The target is a response regulator receiver domain protein from Pasteurellaceae.

Target sequence: MNKILIVEDQEEKRNEIEKFILSLDIKAEINNKTSLRGALKEISNNQSAYSLIILDMSLPSYDPSEDDINGGEPESFAGAEILSQMHLRHINIPTIVITQFSKFIGVNVEFKDLDKLFNSKYCDFYKGSIFYNSIDNKWKKELDQLISNLFLKEIN

Starting minibinder sequence: GWRLVSITFLDFDGPGPLTKEKLEEIAKELVKALDEEKVNKEFLKKIAEKHKVEEVFVFIEQESPKTKGALLIVIDKDGNQYLLKFRAEKEN

In silico complex, binder last:
Amino acid sequence: MNKILIVEDQEEKRNEIEKFILSLDIKAEINNKTSLRGALKEISNNQSAYSLIILDMSLPSYDPSEDDINGGEPESFAGAEILSQMHLRHINIPTIVITQFSKFIGVNVEFKDLDKLFNSKYCDFYKGSIFYNSIDNKWKKELDQLISNLFLKEIN
Amino acid sequence: GWRLVSITFLDFDGPGPLTKEKLEEIAKELVKALDEEKVNKEFLKKIAEKHKVEEVFVFIEQESPKTKGALLIVIDKDGNQYLLKFRAEKEN
């Protein structure tokens, strides 16, 4: 039984990732969190329960409430705070980042540079980053490969 | 122009020489450059030379019409990595 936490606030992206993981030949139970604070609380309280975290970089700070039905505006690098807190607290749950970086405003963001930096700093749990594009299926192939390396080593 | 409105210091490799004050100084310089869309690899190289660090990486994303979020990674001459995120808001 593999318990997987998906941390993603966009419903369509979250549902596509969940649907894809459930289509794989693994025994998986999926839980979802949609905010930075909600995810940190879940991870901290359930450190030994999860086999994998799927993590977006952009997340609202807190869960929706009556006073703020959207939980605030997403922060572009809230996911980096989750990685940092896992590192500082020695929480070594395998983590895959799936994100939609927008390139803008004078900086050439090379996805491989961020991936290399996270690999260097968070090597005890960071398993890679996947660029999500809702138009193609490239992220599915990349996610399948990473999940297979984690869970299906003997079978193929 | 853009104004720095928050910094969150995430984590630092070991006991490196760079202070939070130095890292904030670098972040403020990057925010000032946002007005003219001058943040590119050549500018980051000049920032690294000015502050005597090995390398500066910044990843910037538009969060809303009036806010930008950034992840700043600084590598000192000894290879220590300093990770922080900051946010900037558009001035009137």

All structures and binding effects described here come from computational prediction, not from experiments at the bench.

## Step 1

Problem: A quick check on the binder mutations Q62F and K85M: gain, loss or wash?

Solution: A predicted loss, so the starting design remains the incumbent, the best so far. On the binder's second strand, F62 lies against target F104 as glutamine did. On the fourth, M85 still touches target F77 but cannot keep lysine's salt bridge to E75. Binder D13 also loses its bridge to target K121, so no single cause stands out.

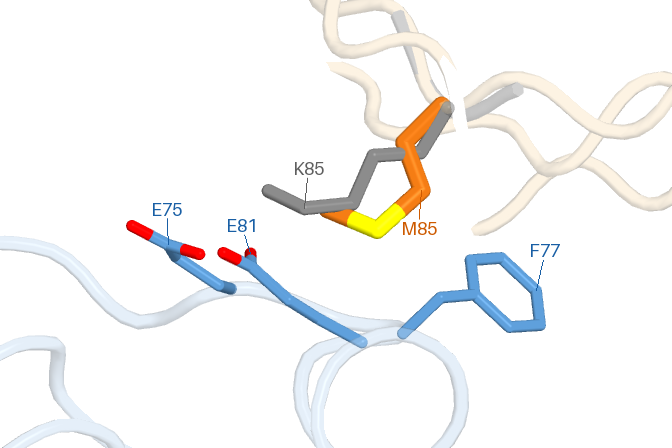
K85M near target E75, F77 and E81, with the old side chain gray, the new one orange and target residues blue. Only one of the repeated predictions is pictured each time, with dashes for its possible hydrogen bonds; only those that persist from model to model count as bonds in the text.

## Step 2

Problem: True or false: the T8S and D13I variant is predicted to bind less tightly than the incumbent.

Solution: True, and it is discarded. T8, on the first strand, only grazed target E81, and serine makes no lasting contact. Loop residue D13 paired with target K121, which uncharged isoleucine cannot do. That may contribute, though the mutations are not tested separately.

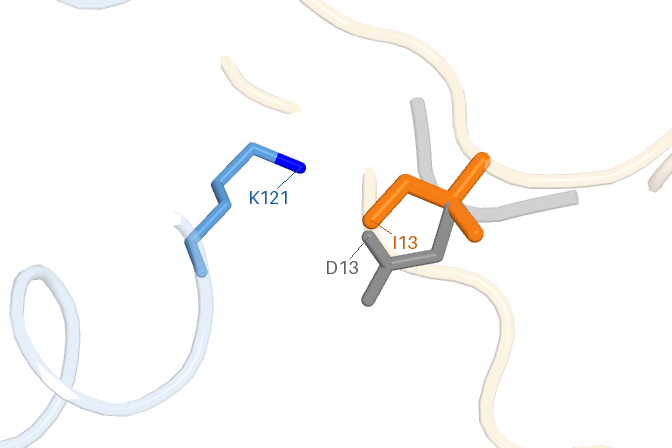
D13I beside target K121.

## Step 3

Problem: Honestly, are L30I and K68L bad news for binding?

Solution: No, the predicted news is neutral, and the incumbent stays. Position 30, in the first helix, makes no steady contact with either side chain. K68, on the third strand, merely brushed target I105, so little is lost when leucine fails to engage it.

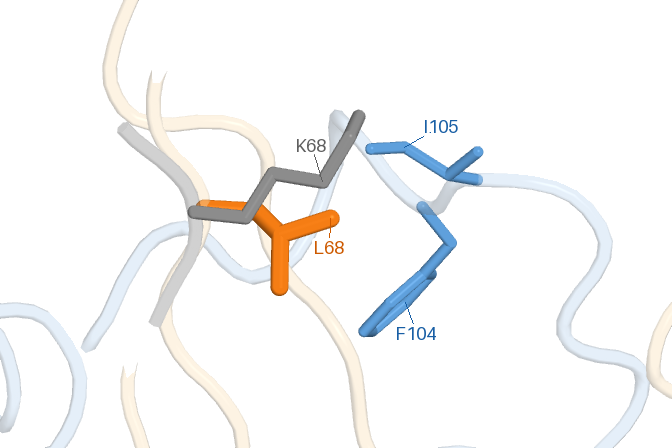
K68L near target F104 and I105.

## Step 4

Problem: Say whether E37Q with I73V raises binding.

Solution: It doesn't; predicted binding is about flat, and neither is kept. Loop position 37 gives up a faint touch on target I105. On the third strand, valine still meets target L117 despite being one carbon smaller than isoleucine, which probably explains the tolerance.

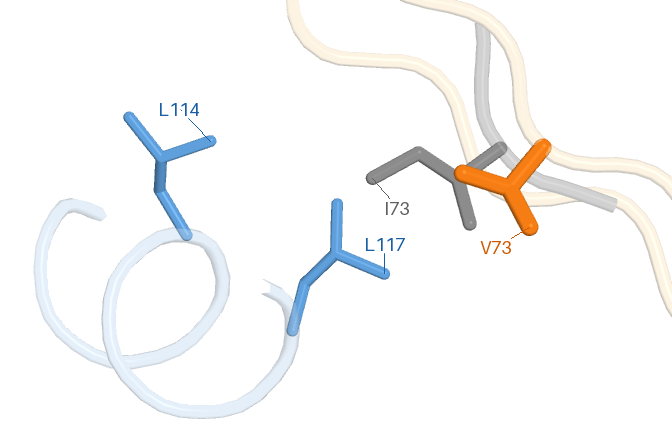
I73V near target L114 and L117.

## Step 5

Problem: Classify the effect of L10N, E61S, E63M and S64E on affinity: enhancing, neutral or detrimental?

Solution: Strongly detrimental in the prediction, and all are dropped. Loop residue L10 rested against target A80 and E81, while polar asparagine only skims that helix. S61 gains a hydrogen bond to target S76, but M63 loses glutamate's bond to the S76 backbone. E64 brings negative charge close to target E73. Poorer packing, a lost bond and repulsion could each contribute.

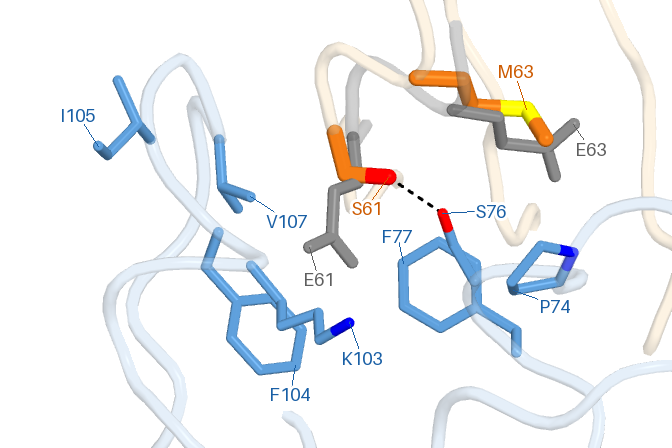
E61S and E63M near target P74, S76, F77 and F104.

## Step 6

Problem: Are E61R and L83Q a gain, a loss or a wash?

Solution: A predicted gain, and this variant becomes the incumbent. On the second strand, E61 lay against target S76 alone. Arginine also reaches target F77, F101 and F104 and hydrogen-bonds to the K103 backbone; its long chain and flat tip suit aromatic surroundings. On the fourth strand, Q83 trades leucine's contact with target K121 for a hydrogen bond to Y122. Binder I60 and Q81 also gain bonds to the backbones of target I105 and L117, respectively. Either mutation, or both, may be responsible.

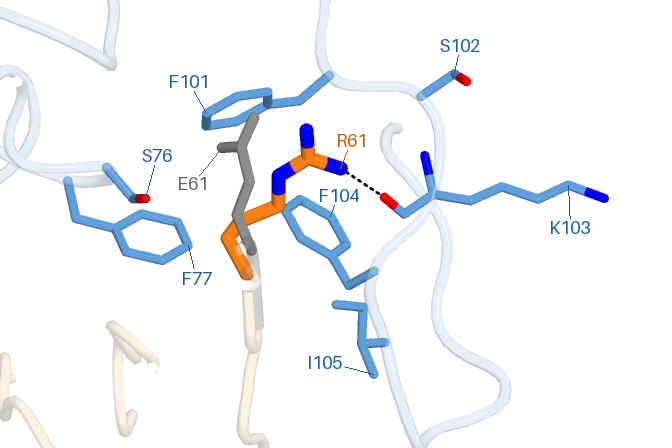
E61R among target S76, F77, F101, K103 and F104.

## Step 7

Problem: True or false: D13K, F59L, K68R and L71N together weaken predicted binding.

Solution: True, by a wide margin, and they are rejected. The model cannot place this variant reliably, so its contacts are unknown. In the incumbent, second-strand F59 covers target F77, F104, V109, D113, L114 and L117, and third-strand L71 meets target F77, A80 and F118. Shrinking one and making the other polar plausibly undermines this largely hydrophobic core. D13 and K68 were only marginally involved.

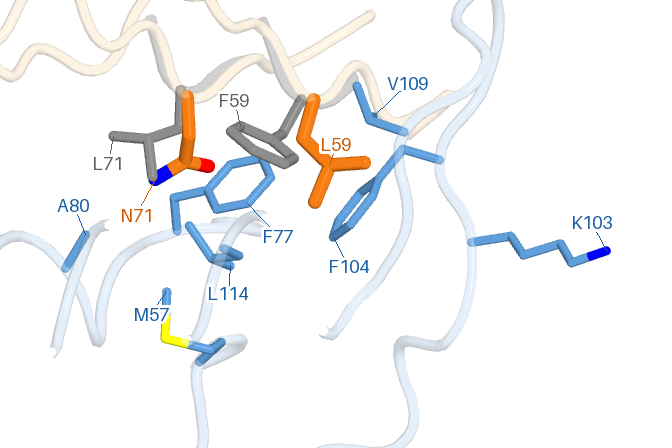
F59L and L71N laid onto the incumbent's pose, near target F77, A80, F104, V109 and L114.

## Step 8

Problem: Frankly, do D11H and I60W spell trouble?

Solution: Yes, predicted binding suffers badly, with no trustworthy pose, and the incumbent stands. Loop residue D11 sat against target S84 and K121 and hydrogen-bonded to H87. I60 lay against target I105, their backbones bonded together. Larger rings may fit poorly at either site.

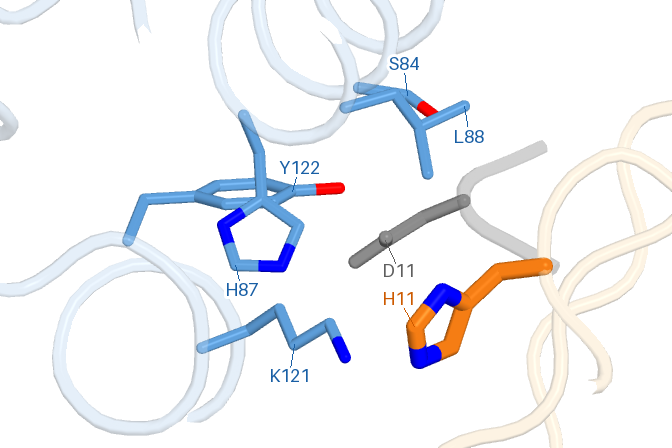
D11H near target S84, H87, L88, K121 and Y122.

## Step 9

Problem: Say whether D11S, K68L, Q81E and K85L raise binding.

Solution: They don't; they lower it in the model and are set aside. S11 touches target L88 in place of aspartate's partners. Fourth-strand Q81 donated a hydrogen bond to the backbone of target L117, which charged glutamate cannot do. L85 exchanges salt bridges to target E75 and E81 for contact with F77. K68L looked harmless in step 3, so suspicion falls on the other three.

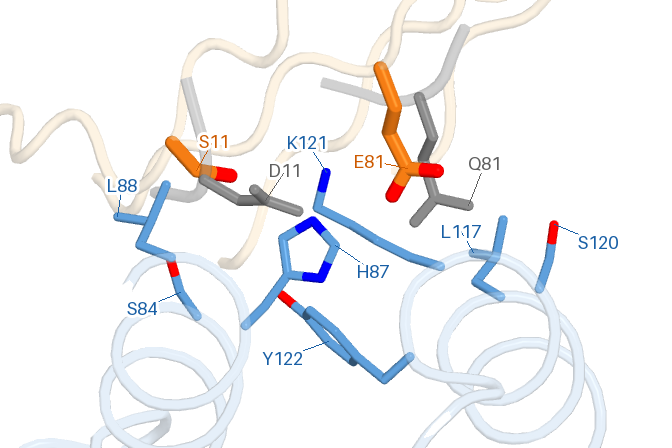
D11S and Q81E near target S84, H87, L88, L117 and K121.

## Step 10

Problem: Are L10H and F59R enhancing, neutral or detrimental for affinity?

Solution: Severely detrimental, by prediction, and neither is kept. No dependable complex emerges. Histidine replaces the leucine against target A80 and E81, and arginine puts a charge where phenylalanine met target F77, V109 and L114. Burying charge is costly, a likely but unconfirmed explanation.

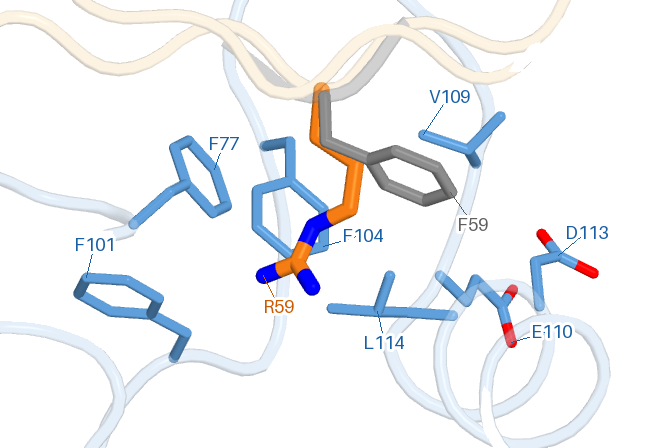
F59R laid onto the incumbent's pose, near target F77, F104, V109, D113 and L114.

## Step 11

Problem: Another quick check, on T8L with L71F: gain, loss or wash?

Solution: A large predicted loss, leaving the incumbent in place. L8 now rests on target E81, and F71 retains leucine's partners, target F77, A80 and F118. However, binder F59 loses target F104, D113 and L117. The added bulk may shift the binder and unseat F59, so a bigger side chain can cost contacts elsewhere.

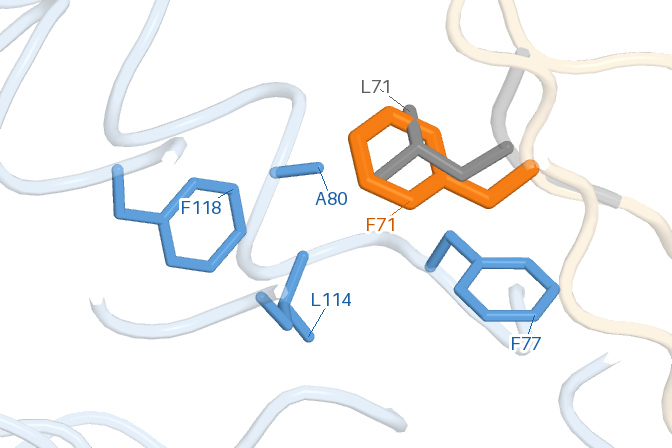
L71F among target F77, A80, L114 and F118.

## Step 12

Problem: True or false: the E37N and R87K variant binds less tightly than the incumbent.

Solution: False; it is predicted to bind more tightly and becomes the incumbent. Position 37 has no steady contact before or after. On the fourth strand, R87 only grazed target P74 and E75, whereas lysine hydrogen-bonds to the P74 backbone. That bond is the visible candidate, though E37N could act indirectly.

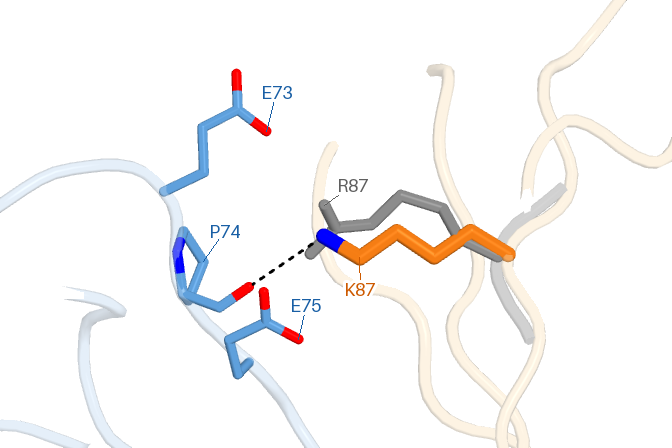
R87K beside target E73, P74 and E75.

## Step 13

Problem: Plainly put, are K52G and V58P bad news?

Solution: No, predicted binding hardly moves, and the incumbent is retained. Loop position 52 stays out of contact. On the second strand, valine brushed target V109, and proline brushes both V107 and V109. Proline often disrupts strands but appears tolerated here.

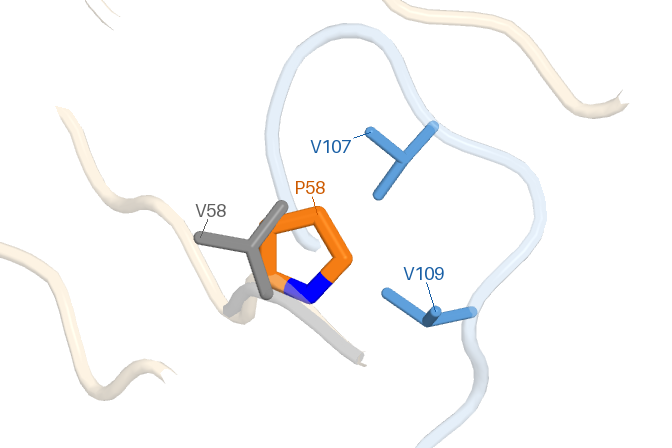
V58P near target V107 and V109.

## Step 14

Problem: Say whether K41W with K68V raises binding.

Solution: It doesn't; predicted binding falls, and both are dropped. K41, in the second helix, lay against target N108, but tryptophan finds no stable partner. V68 loses a faint touch on target I105, as L68 did harmlessly in step 3. Position 41 is therefore the likelier cause.

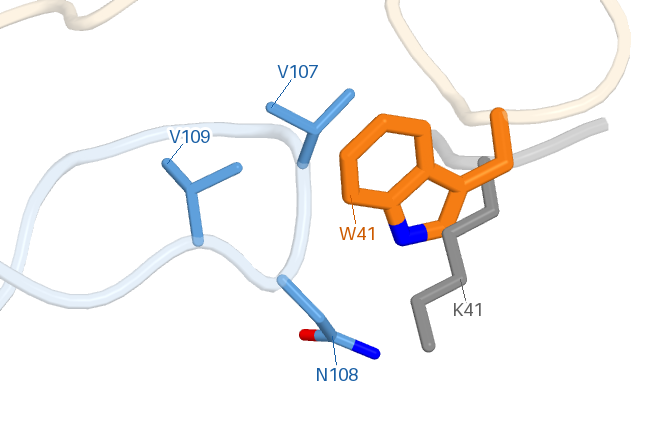
K41W near target V107, N108 and V109.

## Step 15

Problem: Classify E63D with K85L: enhancing, neutral or detrimental?

Solution: Detrimental to predicted affinity, so the incumbent stays. Second-strand E63 hydrogen-bonded to both the side chain and backbone of target S76. Aspartate, perhaps too short, keeps only the side-chain bond. L85 retains target F77 but loses the bridges to E75 and E81. Binder I60 and R61 also lose contacts, suggesting a wider loosening.

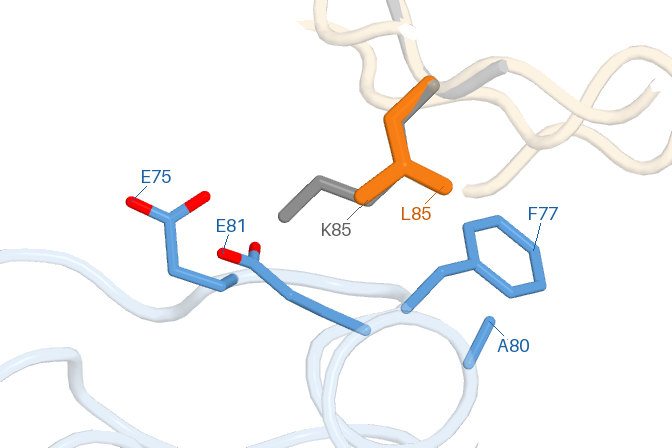
K85L near target E75, F77, A80 and E81.

## Step 16

Problem: What of D11G with E63K: gain, loss or wash?

Solution: A heavy predicted loss, with no credible pose, and both are discarded. Glycine removes the side chain that touched target S84 and K121 and bonded to Y122. Lysine replaces the glutamate that accepted hydrogen bonds from target S76, and can only donate them. Either change could destabilize the complex.

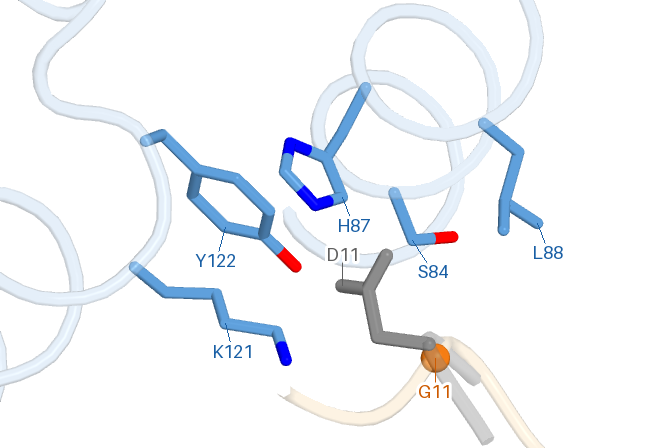
D11G laid onto the incumbent's pose, near target S84, H87, K121 and Y122.

## Step 17

Problem: True or false: the F59V and E63H variant binds less tightly than the incumbent.

Solution: True, far less tightly in the model, and it is rejected. Valine still touches target F77, F104 and V109 but no longer reaches D113, L114 or L117. H63 keeps a bond to target S76 but loses the one to its backbone. Both sites seem to need their original reach.

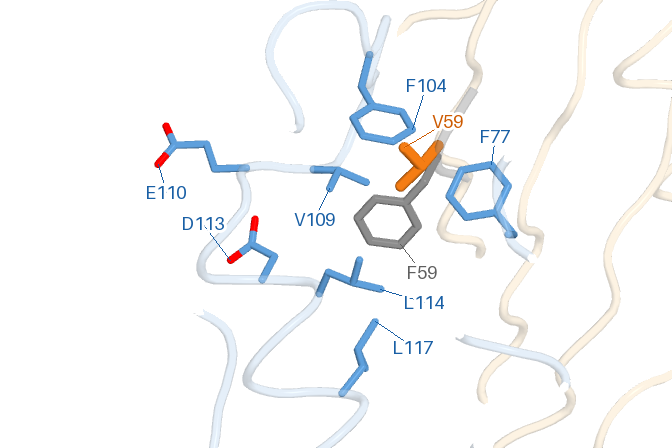
F59V among target F77, F104, V109, D113, L114 and L117.

## Step 18

Problem: Candidly, are E49K, F57Y, V58P and K85I bad news?

Solution: No, good news: predicted binding rises, and all are kept. Helix position 49 remains out of contact, and P58 only grazes target V109. Second-strand Y57 keeps phenylalanine's contact with target L117 and adds V109 and D113. I85 retains target F77 and gives up both salt bridges, while binder K87 forms one with target E75. The bridges from position 85 thus seem dispensable in this setting, though no single mutation can take the credit.

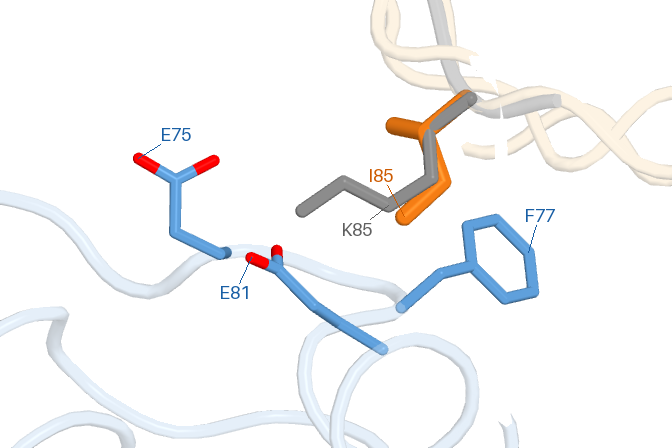
K85I near target E75, F77 and E81.

## What the target wants

The step 18 design is the best overall, with a confidently modelled interface and far stronger predicted binding than the start. It carries E37N, E49K, F57Y, V58P, E61R, L83Q, K85I and R87K.

Final sequence: GWRLVSITFLDFDGPGPLTKEKLEEIAKELVKALDENKVNKEFLKKIAKKHKVEEVYPFIRQESPKTKGALLIVIDKDGNQYQLIFKAEKEN

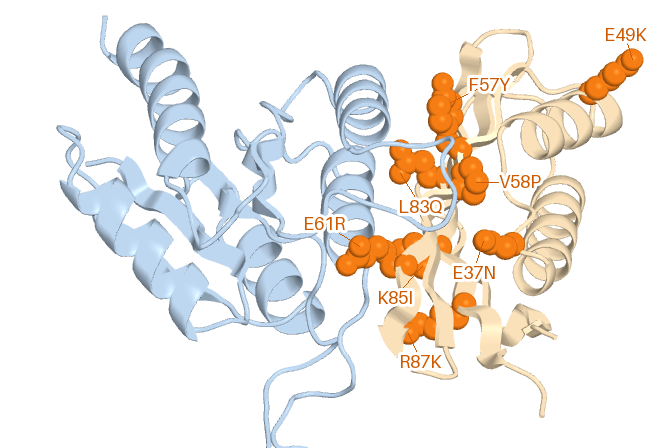
The final complex, with the target pale blue, the binder pale orange and side chains that differ from the start as orange spheres.

The predictions favor a fitted hydrophobic core, although every lesson comes from combined mutations. Binder F59 and L71 cover the patch around target F77, L114 and F118, while Y57, I73 and I75 meet target L117 and I85 adjoins target F77. Binder L10 rests on target A80 and E81, and I60 pairs its backbone with target I105.

Around that core, they favor polar side chains of the right length: binder R61 along the target's aromatic rings, E63 at target S76, D11 at target H87 and K121, Q81 at the target L117 backbone, Q83 at target Y122 and K87 at target E75.

They argue against shrinking or charging position 59, enlarging 71 or making it polar, putting polar residues at 10, and replacing D11 or E63. Tryptophan at 41 or 60 also appears only in variants predicted to bind more weakly.